Q: The target is a DUF3859 domain-containing protein from the PVC group, with this sequence: MAKKPIVSLKNYGIYSKWNSQSKEIPELIKYTDIIPAELEIEFGYILHIQKAKGSLIKFIIDHPPFTNDSDEIAPPFEGQQYIQSNDYYFFLGDTLWAPLEDKIGKWRLRSYIDKEIIADKTLIIESKSDE

The binder starts as: QAKAKFDWKAFKAEQEAKLRKALEEEDEDDDDDEDEEISRRLYLEMLQAWREYRREVFGRKRR

A: All structures and binding effects discussed here are computed predictions, and none is a measurement.

Q: Binder L44 rests against target W18, and binder R55 against target W97. What does L44->M + R55->Q do?

A: It ranks about the same, so the parent sequence, the best design so far, stays. Both replacements keep their tryptophan contacts and M44 adds target P26, suggesting some tolerance at both positions.

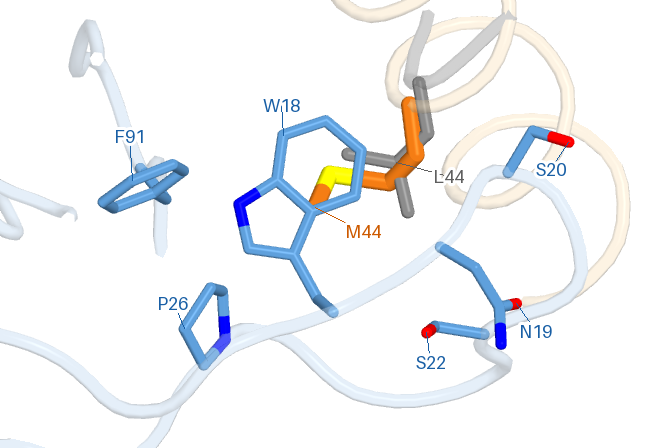
L44->M near target W18 and P26, with the old side chain gray, the new one orange and target residues blue. Throughout, dashed lines are the polar contacts of just the one model drawn; the description keeps to bonds found in a majority of the models.

Q: What about R55->K + R60->K? R55 touches target W97, while R60 hydrogen-bonds to target T67 and N68 and forms salt bridges with D69 and D71.

A: The modelled interaction holds level, and neither change is kept. The lysines preserve the positive charges and the links to target W97, T67 and D71, which may be enough.

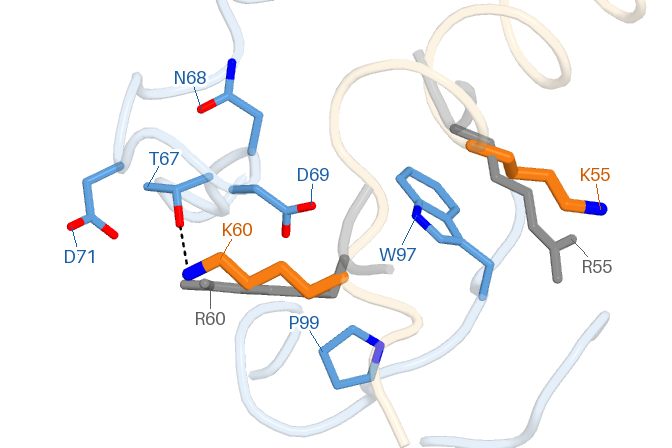
R60->K and R55->K with target T67, D69, D71 and W97.

Q: And D35->I + R40->D + L47->M + R60->K? On the target, D35 grazes Q84, R40 meets E24 and I25, L47 meets W18 and F77, and R60 holds the T67 loop.

A: The ranking hardly moves, so the parent sequence stands. I35 reaches target Y82 and D40 pairs with target K23, but K60 nearly leaves the loop. Gains and losses may cancel.

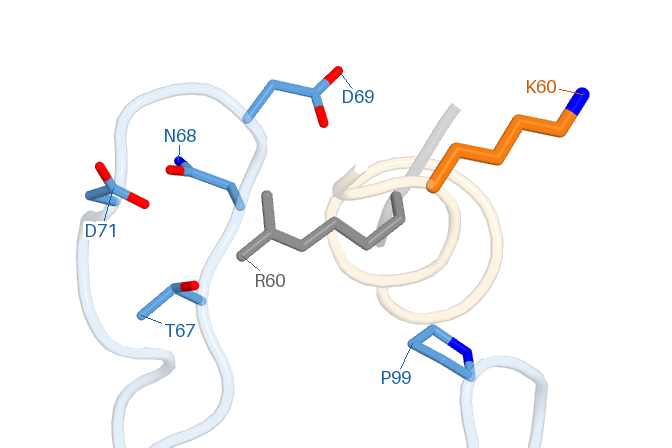
R60->K beside target T67, N68, D69 and D71.

Q: How does L19->Y + L44->V + L47->M + G59->S fare? L19 skims target Y82, L44 touches target W18, L47 touches target W18 and F77, and G59 lies near target N68.

A: It comes out ahead in the prediction and becomes the parent sequence. Y19 settles against target Y82, V44 adds target S20, and M47 adds target F59. Flexible methionine may fit this aromatic patch better, although it also appeared in the previous variant without a net gain.

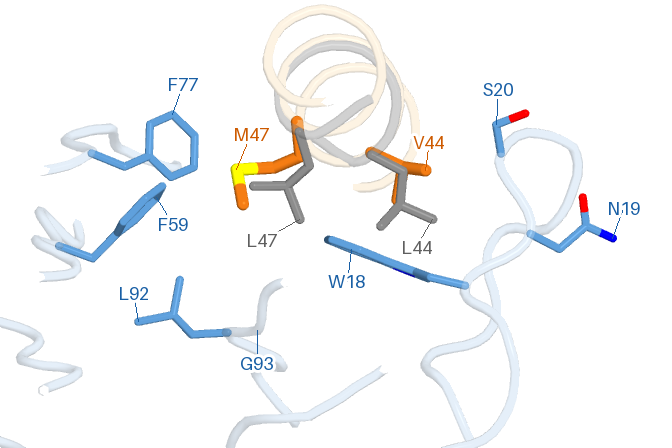
L47->M and L44->V with target W18, S20, F59 and F77.

Q: Take E16->H + R20->L + S39->Y + Y43->I. E16 and R20 lie by target Q80, S39 bonds to target Y82's backbone, and Y43 sits among target W18, F59, Q81 and F90.

A: This variant ranks worse and is dropped. It has no reliable bound arrangement from which to read contacts. Losing the large Y43 ring from the second helix is a plausible cause, but that change is not isolated.

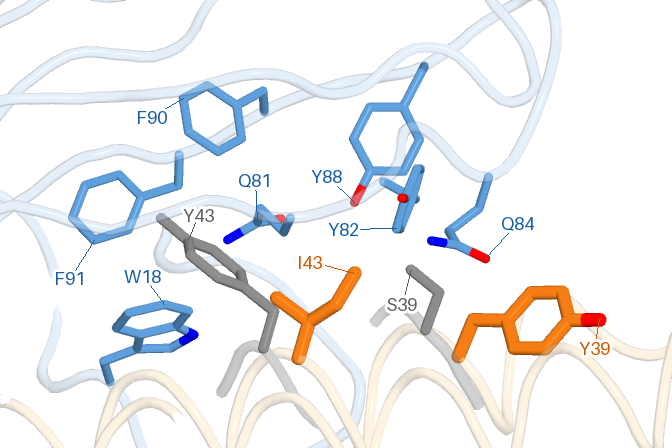
Y43->I and S39->Y with target W18, Q81, Y82 and F90.

Q: Further along that helix, W50 leans on target F77 and V57 brushes target N68 and D69. What follows from W50->I + V57->L?

A: The pair is predicted to stabilize the complex, and both are kept. I50 still meets target F77, and L57's backbone bonds to target N68. In the first helix, binder K3 and A4 gain backbone bonds to target E72, and K5 meets target P75. Less bulk at position 50 may let that helix settle closer.

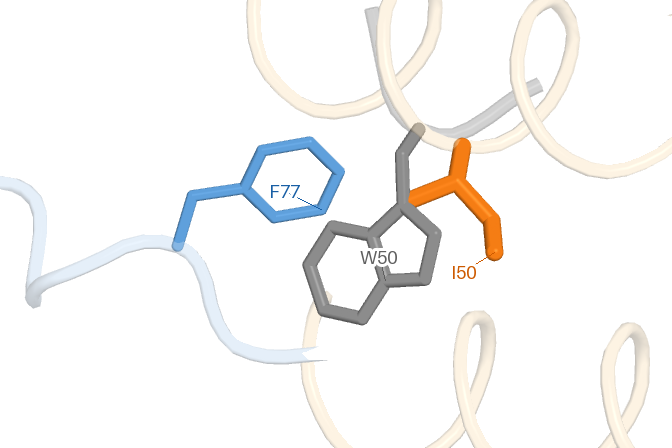
W50->I beside target F77.

Q: What of E16->N + S59->Y? E16 only grazes target E78 to Q80, and S59 lightly touches the target loops around T67 and W97.

A: It underperforms badly in silico, with no dependable placement on the target, and is discarded. Position 59 has accepted glycine and serine, so tyrosine may be too bulky there, though losing E16 could also matter.

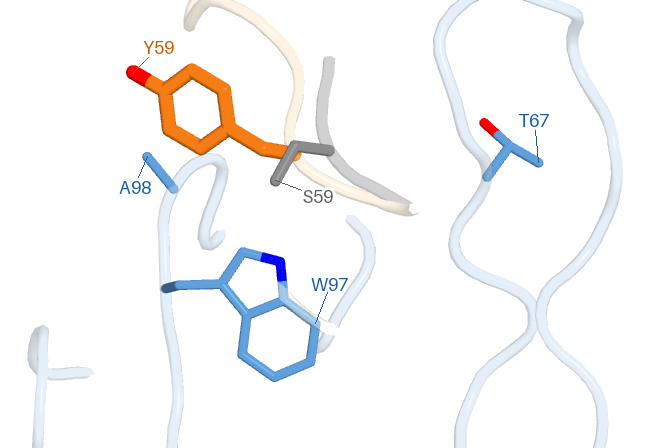
S59->Y with target T67, W97 and A98.

Q: K3's backbone bonds to target E72, and Y19 now just skims target Q81 and Y82. How does K3->E + Y19->A compare?

A: The modelled interaction gets weaker, so the parent sequence stays. Binder residues 3 to 5 lose their hold on target E72 and P75, and A19 only grazes target Q84. Repulsion between E3 and target E72 could explain this, as could losing the tyrosine.

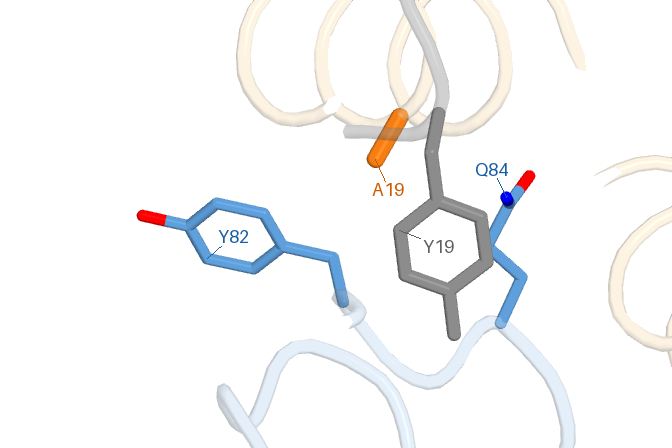
Y19->A near target Y82 and Q84, with the old binder overlaid on the new pose.

Q: And R20->H + E37->A, where R20 contacts target Y82 and E37 contacts target K23?

A: That comes out behind in the prediction and is set aside. H20 hydrogen-bonds to target Q80, but A37 has no lasting partner, and the contacts with target E72 and P75 disappear. Removing an acid beside a lysine may cost some attraction.

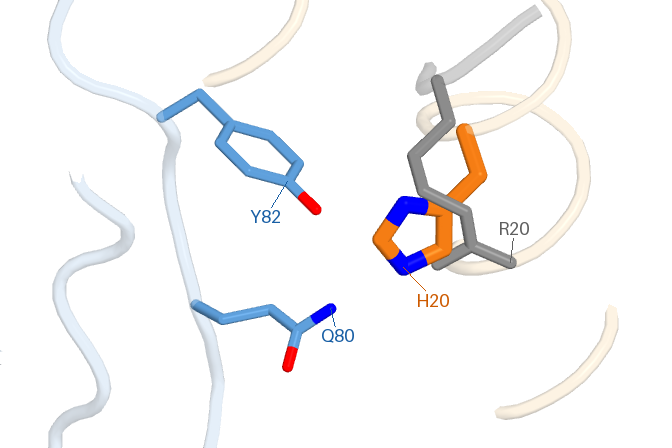
R20->H with target Q80 and Y82.

Q: Consider E45->T + F58->L. E45 hardly reaches target S20, while F58, in the binder's tail, nestles among target F66 and E72 to P75.

A: It ranks far worse and is not kept. No trustworthy bound structure emerges. Since E45 contributes little contact, the likelier cause is that leucine cannot fill the aromatic ring's place.

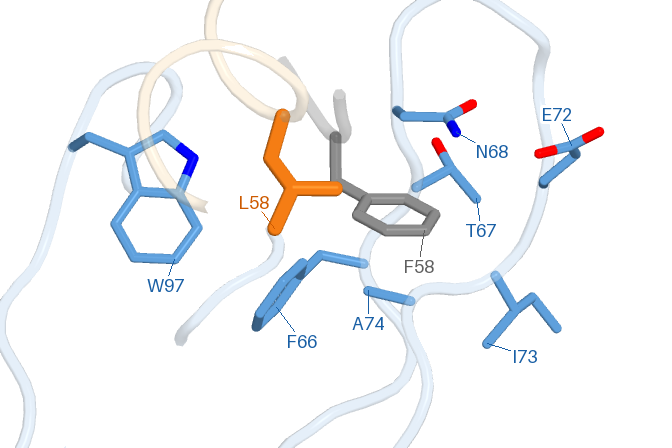
F58->L among target F66, E72, I73 and A74.

Q: What happens with K9->Y + S39->A + R40->N + K61->D? K9 has no steady partner, S39 bonds to target Q84, R40 contacts target K23, Y88 and Y89, and K61 brushes target D69.

A: This outperforms the parent sequence in silico, and all four carry forward. Y9 lies against target P75, A39 still touches target Q84, N40 hydrogen-bonds to target Y88, and D61's backbone bonds to target D69. Aromatic rings sit well against proline, so Y9 may help, but the credit cannot be divided.

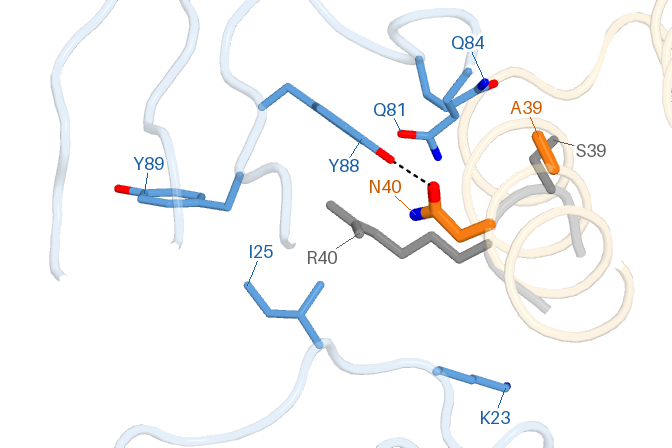
R40->N and S39->A with target K23, Q84, Y88 and Y89.

Q: How about K12->Q + I50->V + R60->F + R63->A? K12 bonds to target E78's backbone, I50 touches target F77, R60 bonds to target T67, N68 and D71, and R63 has no stable contact.

A: Together they are predicted to destabilize the complex, so none is kept. Q12 and V50 retain their partners. F60 lies along the target loop without arginine's hydrogen bonds or salt bridge, which may account for the decline.

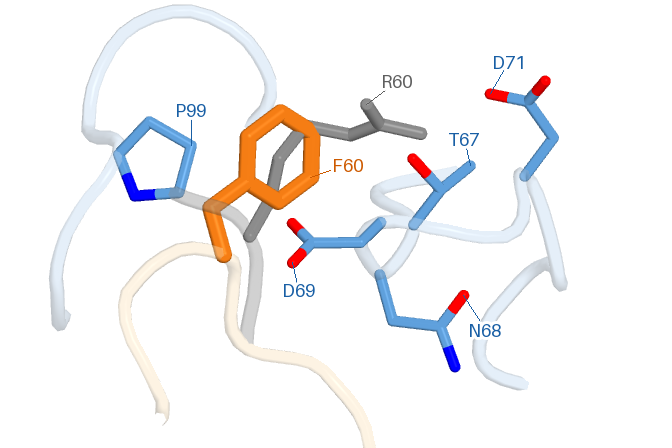
R60->F with target T67, N68, D71 and P99.

Q: K12 bonds to target E78's backbone, and R55 now pairs with target E40 as well as touching W97. What does K12->E + R55->K give?

A: The modelled interaction gets much weaker, and the parent sequence remains. E12 loses the bond, as expected of a side chain that cannot donate one, and K55 loses the salt bridge. R55->K was tolerated earlier, but before that bridge appeared, so either change may contribute.

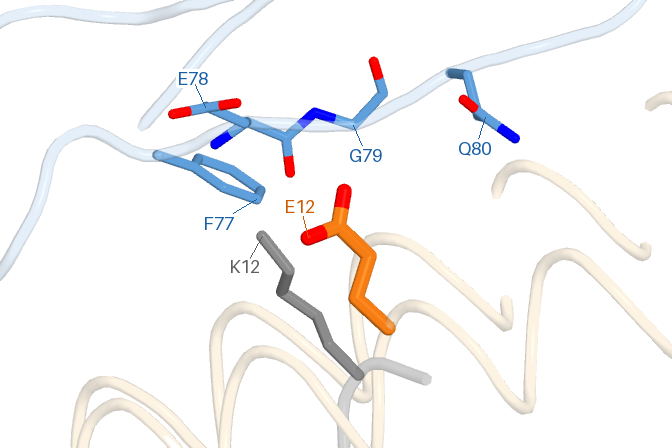
K12->E beside target E78 and G79.

Q: And A4->M + E16->D + E36->Q + Y43->E? On the target, A4 bonds to E72, E16 grazes G79, E36 touches Q84, and Y43 rests on W18 and Q81.

A: It falls far behind in the prediction, lacks a credible bound position and is dropped. Putting a charge in place of a ring beside target W18 is probably costly. That fits the earlier variant lacking Y43, though both also alter E16.

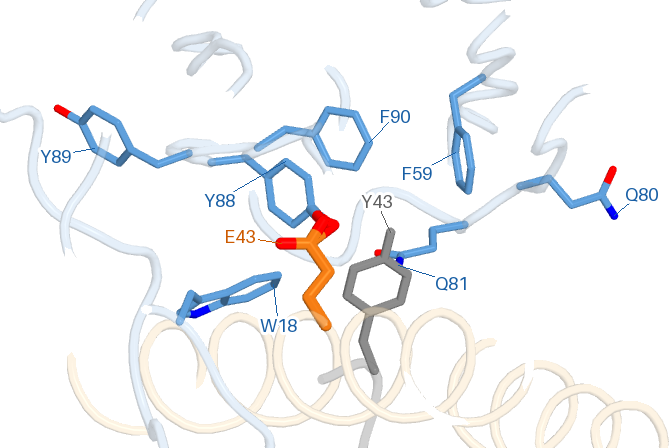
Y43->E with target W18, F59, Q81 and F90.

Q: What about A2->L + K12->Y + R55->K + R63->K? A2 skims target E72, K12 bonds to target E78, R55 meets target E40 and W97, and R63 has no regular partner.

A: The variant ranks much worse, leaving the parent sequence in place. Y12 finds target Q80's backbone, but the bond to target E78 and the bridge to target E40 vanish, as do backbone bonds from binder K3 and S59. The shared losses with K12->E + R55->K point to position 12, 55 or both.

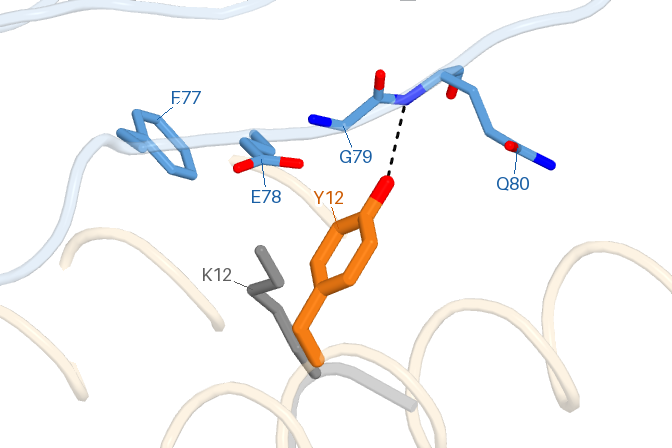
K12->Y with target E78, G79 and Q80.

Q: A2 is just within reach of target E72, and W8 lies on target P75 and F77. How does A2->S + W8->F do?

A: The modelled interaction gets stronger, and both changes are kept. S2 hydrogen-bonds to target E72, while F8 retains target F77 and gives up P75. The new hydroxyl may secure the binder's tip, or the smaller ring may fit better.

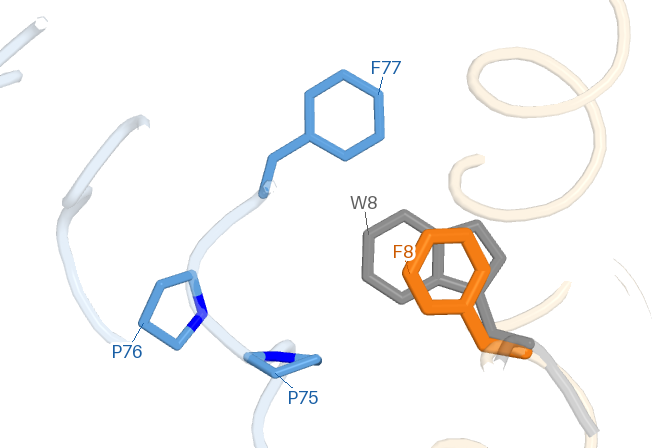
W8->F beside target P75 and F77.

Q: Which design is best overall?

A: That variant, which ranks far better than the start and has a confidently predicted interface: QSKAKFDFYAFKAEQEAKYRKALEEEDEDDDDDEDEEIANRLYVEMMQAIREYRRELFSRDRR

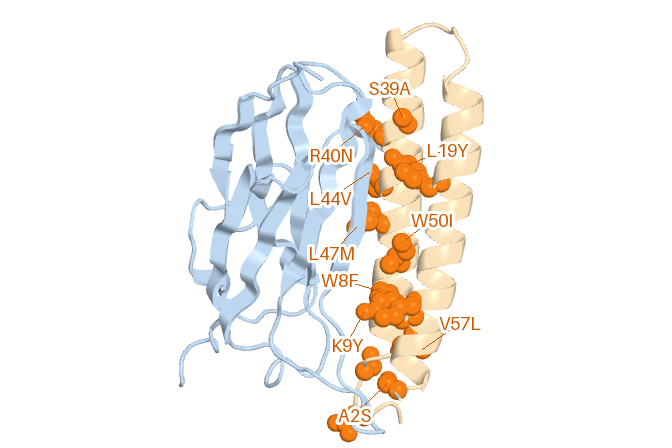
The final complex, with the target pale blue, the binder pale orange and side chains that differ from the start as orange spheres.

Q: What does this target want from a binder?

A: The predictions favor nonpolar cover for target W18, F59 and F77, supplied by binder F8, Y43, V44, M47 and I50, with binder Y9 and F58 flanking target P75. Rings appear valuable at binder positions 43 and 58, while 8 and 50 do not need tryptophan.

Around that core, they favor positive side chains facing acids: binder R51, R54, R55 and R60 pair with target E42, D94, E40 and D71, respectively, though the first two were never varied. Binder S2, K12 and N40 add hydrogen bonds to target E72, E78 and Y88.

Because changes always came in groups, the cautions are inferences. In the binder, the predictions lean against acids at 3, 12 or 43, a bulky ring at 59, losing the ring at 58, and giving up the salt bridges at 55 or 60.